Substitutions in a nanobody against a Caligus rogercresseyi decarboxylase

The starting design was a 114-residue nanobody modelled against a helical surface of 2-oxo-4-hydroxy-4-carboxy-5-ureidoimidazoline decarboxylase from Caligus rogercresseyi. All structures and binding outcomes here were predicted, and none was measured.

Target sequence: MNFNSFMFAFENVVERNSLIAATVFSRVNTNPLNEDEVIHAFTSALDSYNKELQISSLRLYPQLGAQLNTLGKDSAKEHIISGINSLDNDTHTQLLSLNDLYYKKFGFPCVICVKLSNIQGILTGIQSRIYNDKDKEIKKGFEEVKKIAEIRIRSIFQSELV

Starting nanobody: QVQLQESGGGLVQAGGSLRLSCAASGSLTNNDAAGWYRQAPGKQREFVAISYGGTTIYAGSVKGRFTISRDNAKNTVYLQMNSLEPEDTAVYYCNVIKSSDTYWGQGTQVTVSA

Computed backbone of the complex, before any changes:
Amino acid sequence: MNFNSFMFAFENVVERNSLIAATVFSRVNTNPLNEDEVIHAFTSALDSYNKELQISSLRLYPQLGAQLNTLGKDSAKEHIISGINSLDNDTHTQLLSLNDLYYKKFGFPCVICVKLSNIQGILTGIQSRIYNDKDKEIKKGFEEVKKIAEIRIRSIFQSELV
Amino acid sequence: QVQLQESGGGLVQAGGSLRLSCAASGSLTNNDAAGWYRQAPGKQREFVAISYGGTTIYAGSVKGRFTISRDNAKNTVYLQMNSLEPEDTAVYYCNVIKSSDTYWGQGTQVTVSA
């Protein structure tokens, strides 16, 4: 797979971070691409991030339950599958209030892998995480970034390698 | 620095009501989140209710029985607890989030007898 084809498929594995995809392309050696090698290369590159890069990465993720027309293709699909965009008005208002409070406190959005969660788990998760310290939330959010990346990579291999 | 003092706890029979108050030493605005947590003996502190930006959010176990309210002019937040059950027995803690800082009260004991 050449650079242009790789970037077309993988550039948004980490939300709005094409640089990490280019780095992974330089490190993967198999032809055809191996799914586990690509996952490992992405997670290894993410594990090398310092705290500042982790915070910057978190800030690029959308607020949970953001309107679909404001989301990138990957985030919009994930929101639809989770049902987070189909909440009743009261639940949606609660989610928006929790999102605002979380961002006000920590300076980055609450990142949760919505494909691995139901709506009650998402709401309960934000409610509990608001009371953590900032360093704990950087770590938890970045763990979710890695979960989202792995799921996106597996989805790419399922659709690209028919 | 904000100091929080809870009051209104005590002993009540099942089915009864209590009203908790939490007085804050500093100003309390709608941009500040105010809430209640509780901790039963041997258990982790659990979410009860929060008021933020005109929105109220409740734990499922207390929804419909408890009502959070606030009077920002008095820098006070309240928890009206109705239809109390023995499982509601806990120390109730007031909390306030102002910007990036979180403040906790010392707690008030609520005991619900069968």

Residues are numbered sequentially along each chain, not by an antibody scheme. The binder's Ala33 (CDR1), Tyr52 (CDR2) and Ile97 (CDR3) gathered around target Leu101, while its Asn95 (CDR3) and framework residues Tyr37 and Trp104 met target Tyr131. Each trial altered the best binder so far, called the template, and was compared with it.

Trial 1 combined I50L and Y52L in CDR2 with S99E and T102Q in CDR3. Tyr52 had rested against target Ser97, Asp100 and Leu101, hydrogen bonding to Asp100, and Thr102 had hydrogen bonded to target Lys105. Ile50 and Ser99 had made only marginal contact. The variant scored far below the template. It could not be placed reliably, and no single substitution could be blamed.

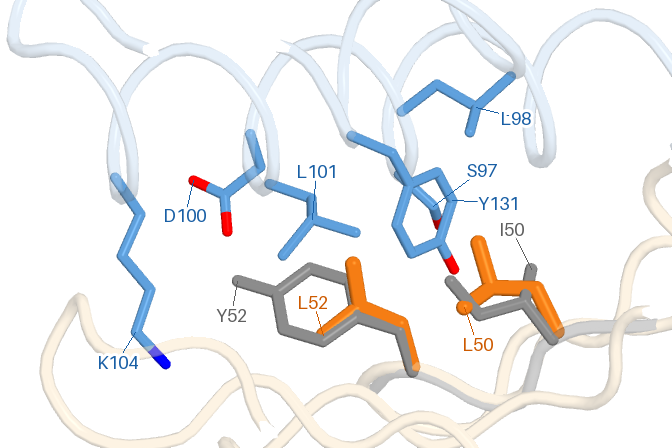
Y52L and I50L on the template pose near target Asp100, Leu101 and Tyr131, with old side chains gray, new ones orange and target residues blue. Dashes in these pictures mark polar contacts in a single prediction; some don't hold up in repeat predictions, and the text doesn't count them.

Trial 2 made Y52W alone, enlarging the ring beside target Asp100 and Leu101. Predicted binding was much weaker. No dependable pose emerged, perhaps because the indole was too bulky or could not reproduce the tyrosine's hydrogen bond.

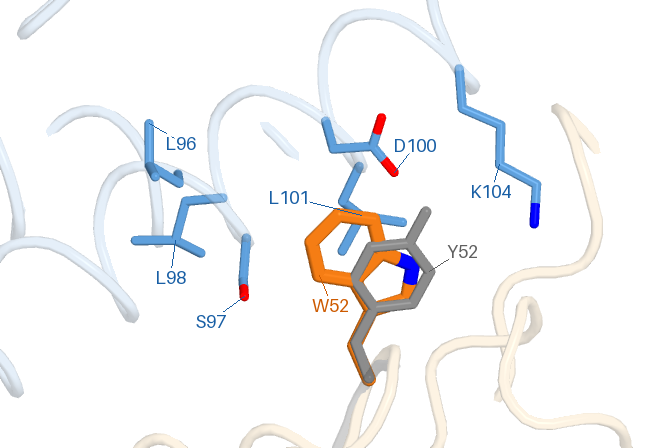
Y52W on the template pose, beside target Ser97, Asp100 and Leu101.

In trial 3, I50V shortened a side chain that had grazed target Leu101 and Tyr131. The calculation strongly disfavored it. The binder's placement became uncertain, a larger effect than such faint contacts explained.

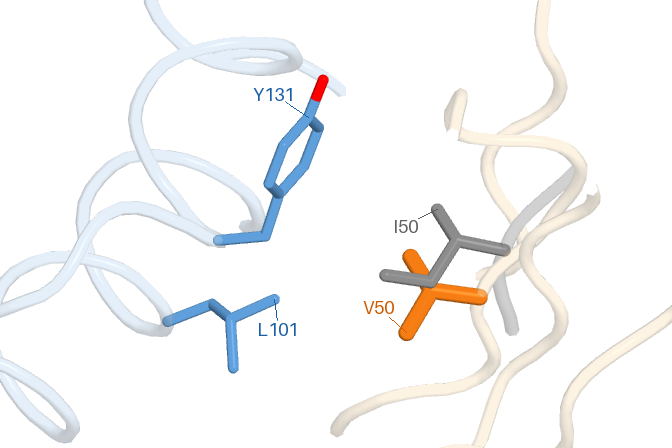
I50V with target Leu101 and Tyr131.

Trial 4 joined N31D in CDR1 with I50L, Y52H and, in CDR3, S100N. The Asn31 backbone had hydrogen bonded to target Lys104, and Ser100 had brushed target Lys105. The set was predicted to be harmless but no better, and was not kept. His52 preserved the hydrogen bond to target Asp100, Asp31 formed a salt bridge with target Lys104, and Asn100 leaned on target Lys105, while binder Thr55 lost its hydrogen bond to target Ser97. Histidine plausibly stood in for tyrosine as a hydrogen-bonding ring, although gains and losses may have cancelled.

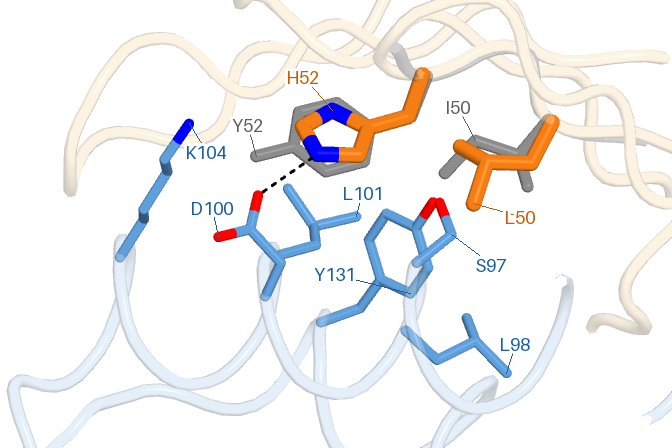
Y52H and I50L near target Asp100, Leu101 and Tyr131.

Trial 5 used Y52I to put a branched aliphatic group in place of the ring facing target Asp100. It was expected to hurt greatly. No reliable complex was found, consistent with losing both a flat packing surface and a hydrogen bond donor.

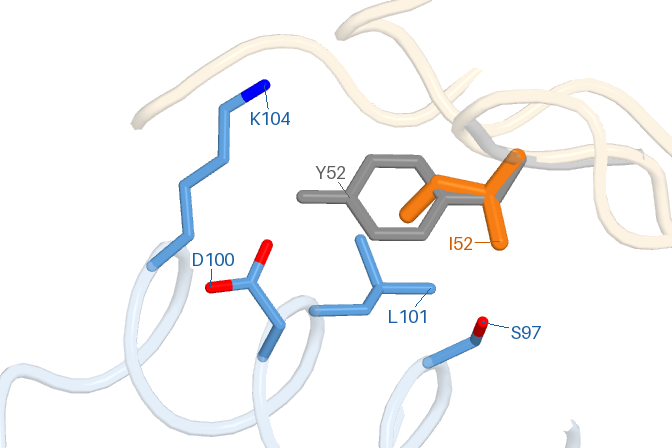
Y52I on the template pose, beside target Asp100 and Leu101.

Trial 6 introduced Y52T, N95T, I97F and S99T. Asn95 had touched target Tyr131, and Ile97 had lain against target Leu101 and Lys105. The variant scored far below the template. Its pose was unresolved; removing the ring at 52 or crowding position 97 could each have contributed.

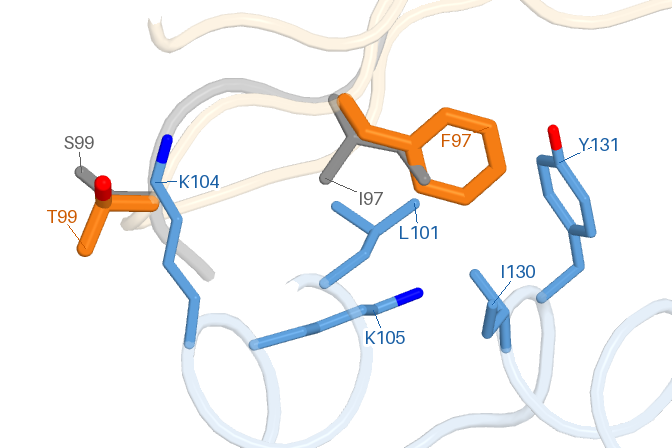
I97F and S99T on the template pose, near target Leu101, Lys105 and Tyr131.

Trial 7 comprised Y52F, I57R, N95Q and S99T, removing the hydroxyl at 52 and placing a charge where Ile57 of CDR2 had contacted target Gln94 and Leu98. The combination was predicted to be very harmful. It gave no trustworthy pose, and the hydroxyl's role could not be separated from the other changes.

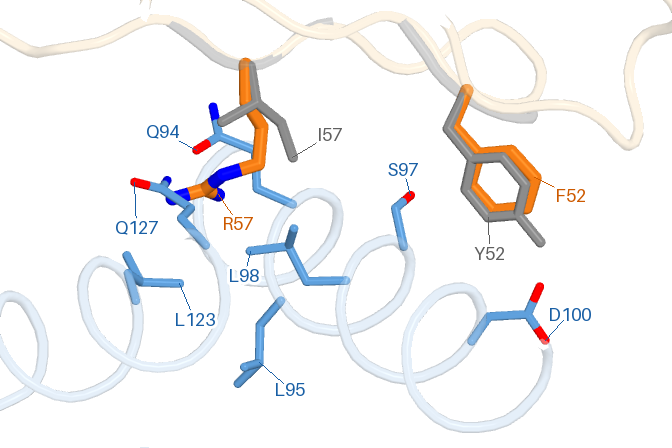
I57R and Y52F on the template pose, near target Gln94, Leu98 and Asp100.

In trial 8, I97P replaced the side chain lying against target Leu101 and Lys105. Predicted binding was far weaker. The binder had no settled position, possibly because proline offers less reach and constrains the CDR3 backbone.

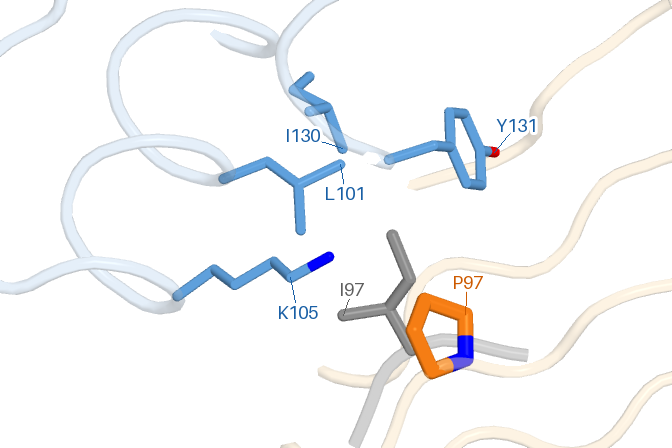
I97P on the template pose, near target Leu101 and Lys105.

Trial 9 tested A34V, at a CDR1 position with no consistent target contact. It was predicted to be helpful and became the template. Val34 also stayed clear of the target, but binder Asn95 now hydrogen bonded to target Tyr131, which Ile97 and Thr102 also touched. The larger side chain may have adjusted packing within the nanobody.

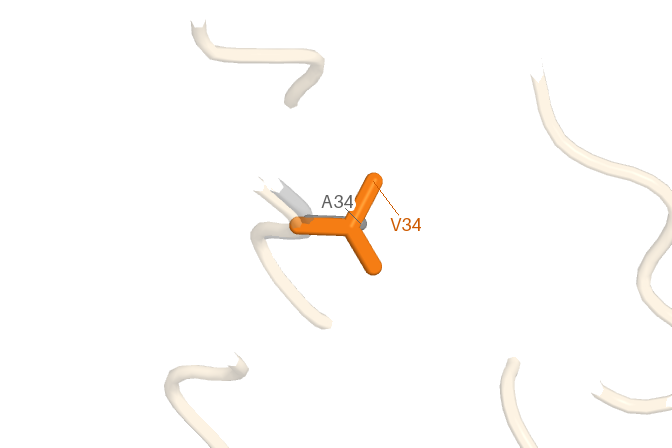
A34V, with no target residue close enough to draw.

Trial 10 applied T55L, N95I, I97V and S100Q. Thr55 and Asn95 had hydrogen bonded to target Ser97 and Tyr131, respectively, Ile97 had spanned target Leu101 and Tyr131, and Ser100 had skimmed target Lys105. The calculation strongly disfavored the set. Leu55 moved to target Thr93, and binder positions 95, 97 and 102 no longer pressed against Tyr131. These losses probably outweighed new contacts, including binder Gln100 with Lys105 and binder Arg45 with Tyr131.

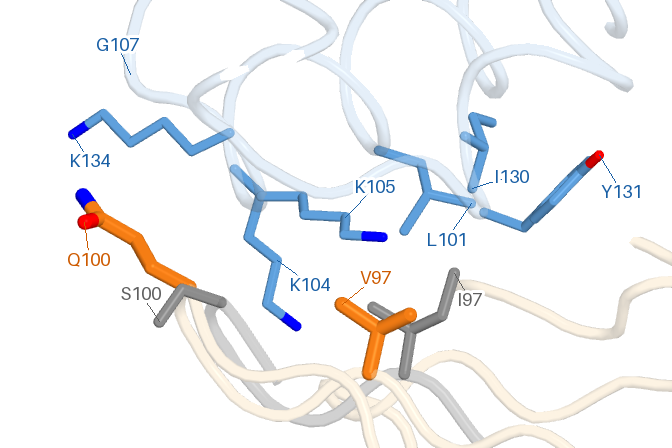
I97V and S100Q near target Leu101, Lys105 and Tyr131.

Trial 11 made Y52L, T55M, N95R and I97P, replacing residues that had engaged target Ser97, Asp100, Leu101 and Tyr131. It scored below the template. The binder adopted a different pose, with Leu52 against target Leu101, Lys105 and Ile130, Met55 against Leu101 and Lys104, and Arg95 against Tyr131. Losing the hydrogen bonds may have allowed the shift.

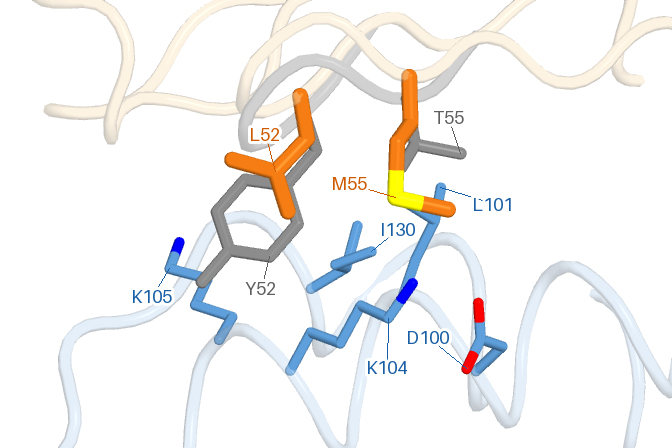
Y52L and T55M near target Leu101, Lys104 and Ile130, with the old binder laid onto the new pose.

In trial 12, T102E put an acid where threonine had hydrogen bonded to target Lys105 and touched Tyr131. It was expected to hurt severely. Despite the nearby positive charge, no convincing pose formed, suggesting that a compact fit mattered more than charge pairing.

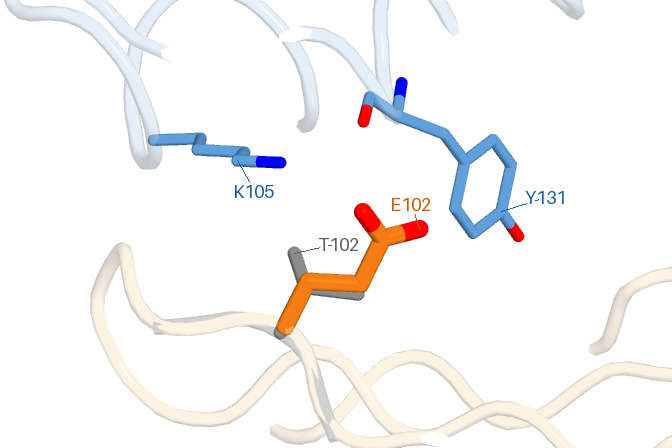
T102E on the template pose, beside target Lys105 and Tyr131.

Trial 13 combined A33G, I50G and Y52D, all near target Leu101, with I57R beside target Gln94 and Leu98. Predicted binding was much weaker. The complex was poorly defined, plausibly because nonpolar cover was stripped from Leu101 and an acid was placed near target Asp100.

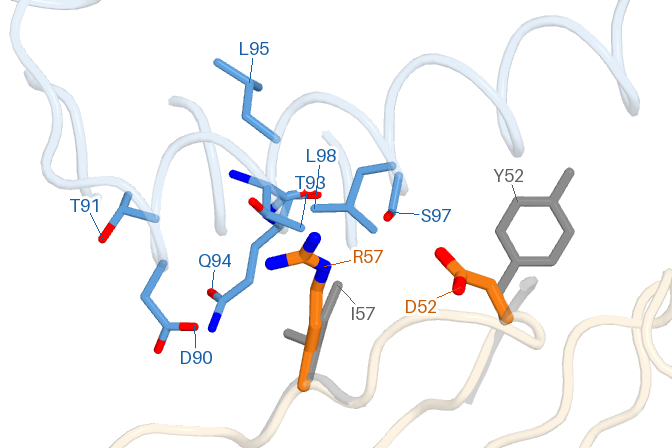
Y52D and I57R on the template pose, near target Gln94, Ser97 and Leu98.

Trial 14 made S99G, removing a CDR3 side chain at the fringe of target Lys104 and Lys105. The calculation favored it, and it joined A34V in the template. The marginal contacts persisted and did not explain the gain, though glycine may have eased the loop's turn.

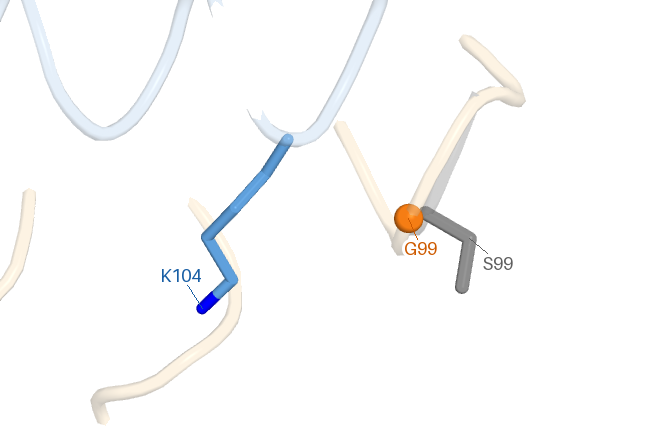
S99G near target Lys104.

Trial 15 changed a stretch of CDR2 with G54A, T55I, T56N and I57F. Gly54 had lacked a regular partner, while the other three had bordered target Gln94, with Thr55 also hydrogen bonding to Ser97 and Ile57 touching Leu98. The variant scored above the template and replaced it. Ile55 covered target Thr93, Gln94 and Ser97, Asn56 made a backbone hydrogen bond to Gln94, and Phe57 reached target Leu123 and Gln127. Ala54 remained out of contact, while binder Tyr37 gained a hydrogen bond to Gln127. Broader coverage of the helices probably helped, but the credit belonged to the group.

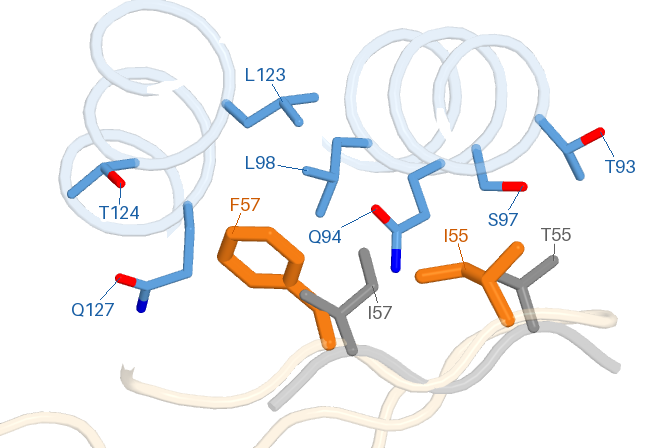
T55I and I57F near target Thr93, Gln94, Leu123 and Gln127.

Trial 16 tested I50L alone, where isoleucine now rested on target Tyr131. Predicted binding was essentially unchanged, and the template was retained. Leu50 contacted target Leu101 instead, and binder Phe57 added contact with target Gln94, apparently an even exchange.

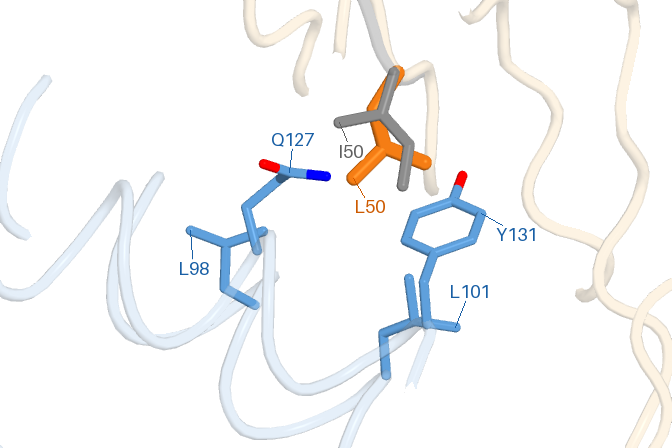
I50L near target Leu101 and Tyr131.

The best design came from trial 15 and carried A34V, G54A, T55I, T56N, I57F and S99G. It scored far above the starting design, and its interface was predicted with confidence.

Final nanobody: QVQLQESGGGLVQAGGSLRLSCAASGSLTNNDAVGWYRQAPGKQREFVAISYGAINFYAGSVKGRFTISRDNAKNTVYLQMNSLEPEDTAVYYCNVIKGSDTYWGQGTQVTVSA

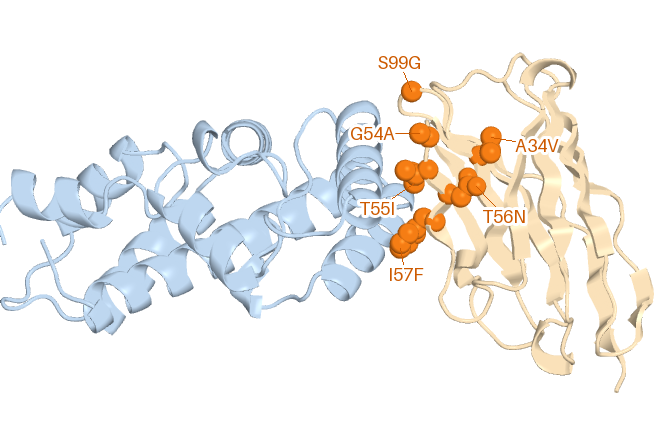
The final complex, with the target pale blue, the binder pale orange and side chains that differ from the start as orange spheres.

Overall, the predictions favored a binder that enclosed target Leu101 and Tyr131 with nonpolar and aromatic side chains, supported by hydrogen bonds. Binder Ala33, Tyr52 and Ile97 covered the leucine, while Tyr37, Ile50, Ile97, Trp104 and the small polar Asn95 and Thr102 surrounded the tyrosine. Position 52 fared best with a ring able to hydrogen bond to target Asp100, meaning tyrosine or possibly histidine, and position 50 with isoleucine or leucine. The calculation also favored valine at 34, glycine at 99, and a CDR2 segment carrying Ala54, Ile55, Asn56 and Phe57 together. Judged by single substitutions, the choices it disfavored were tryptophan or isoleucine at 52, valine at 50, proline at 97 and glutamate at 102.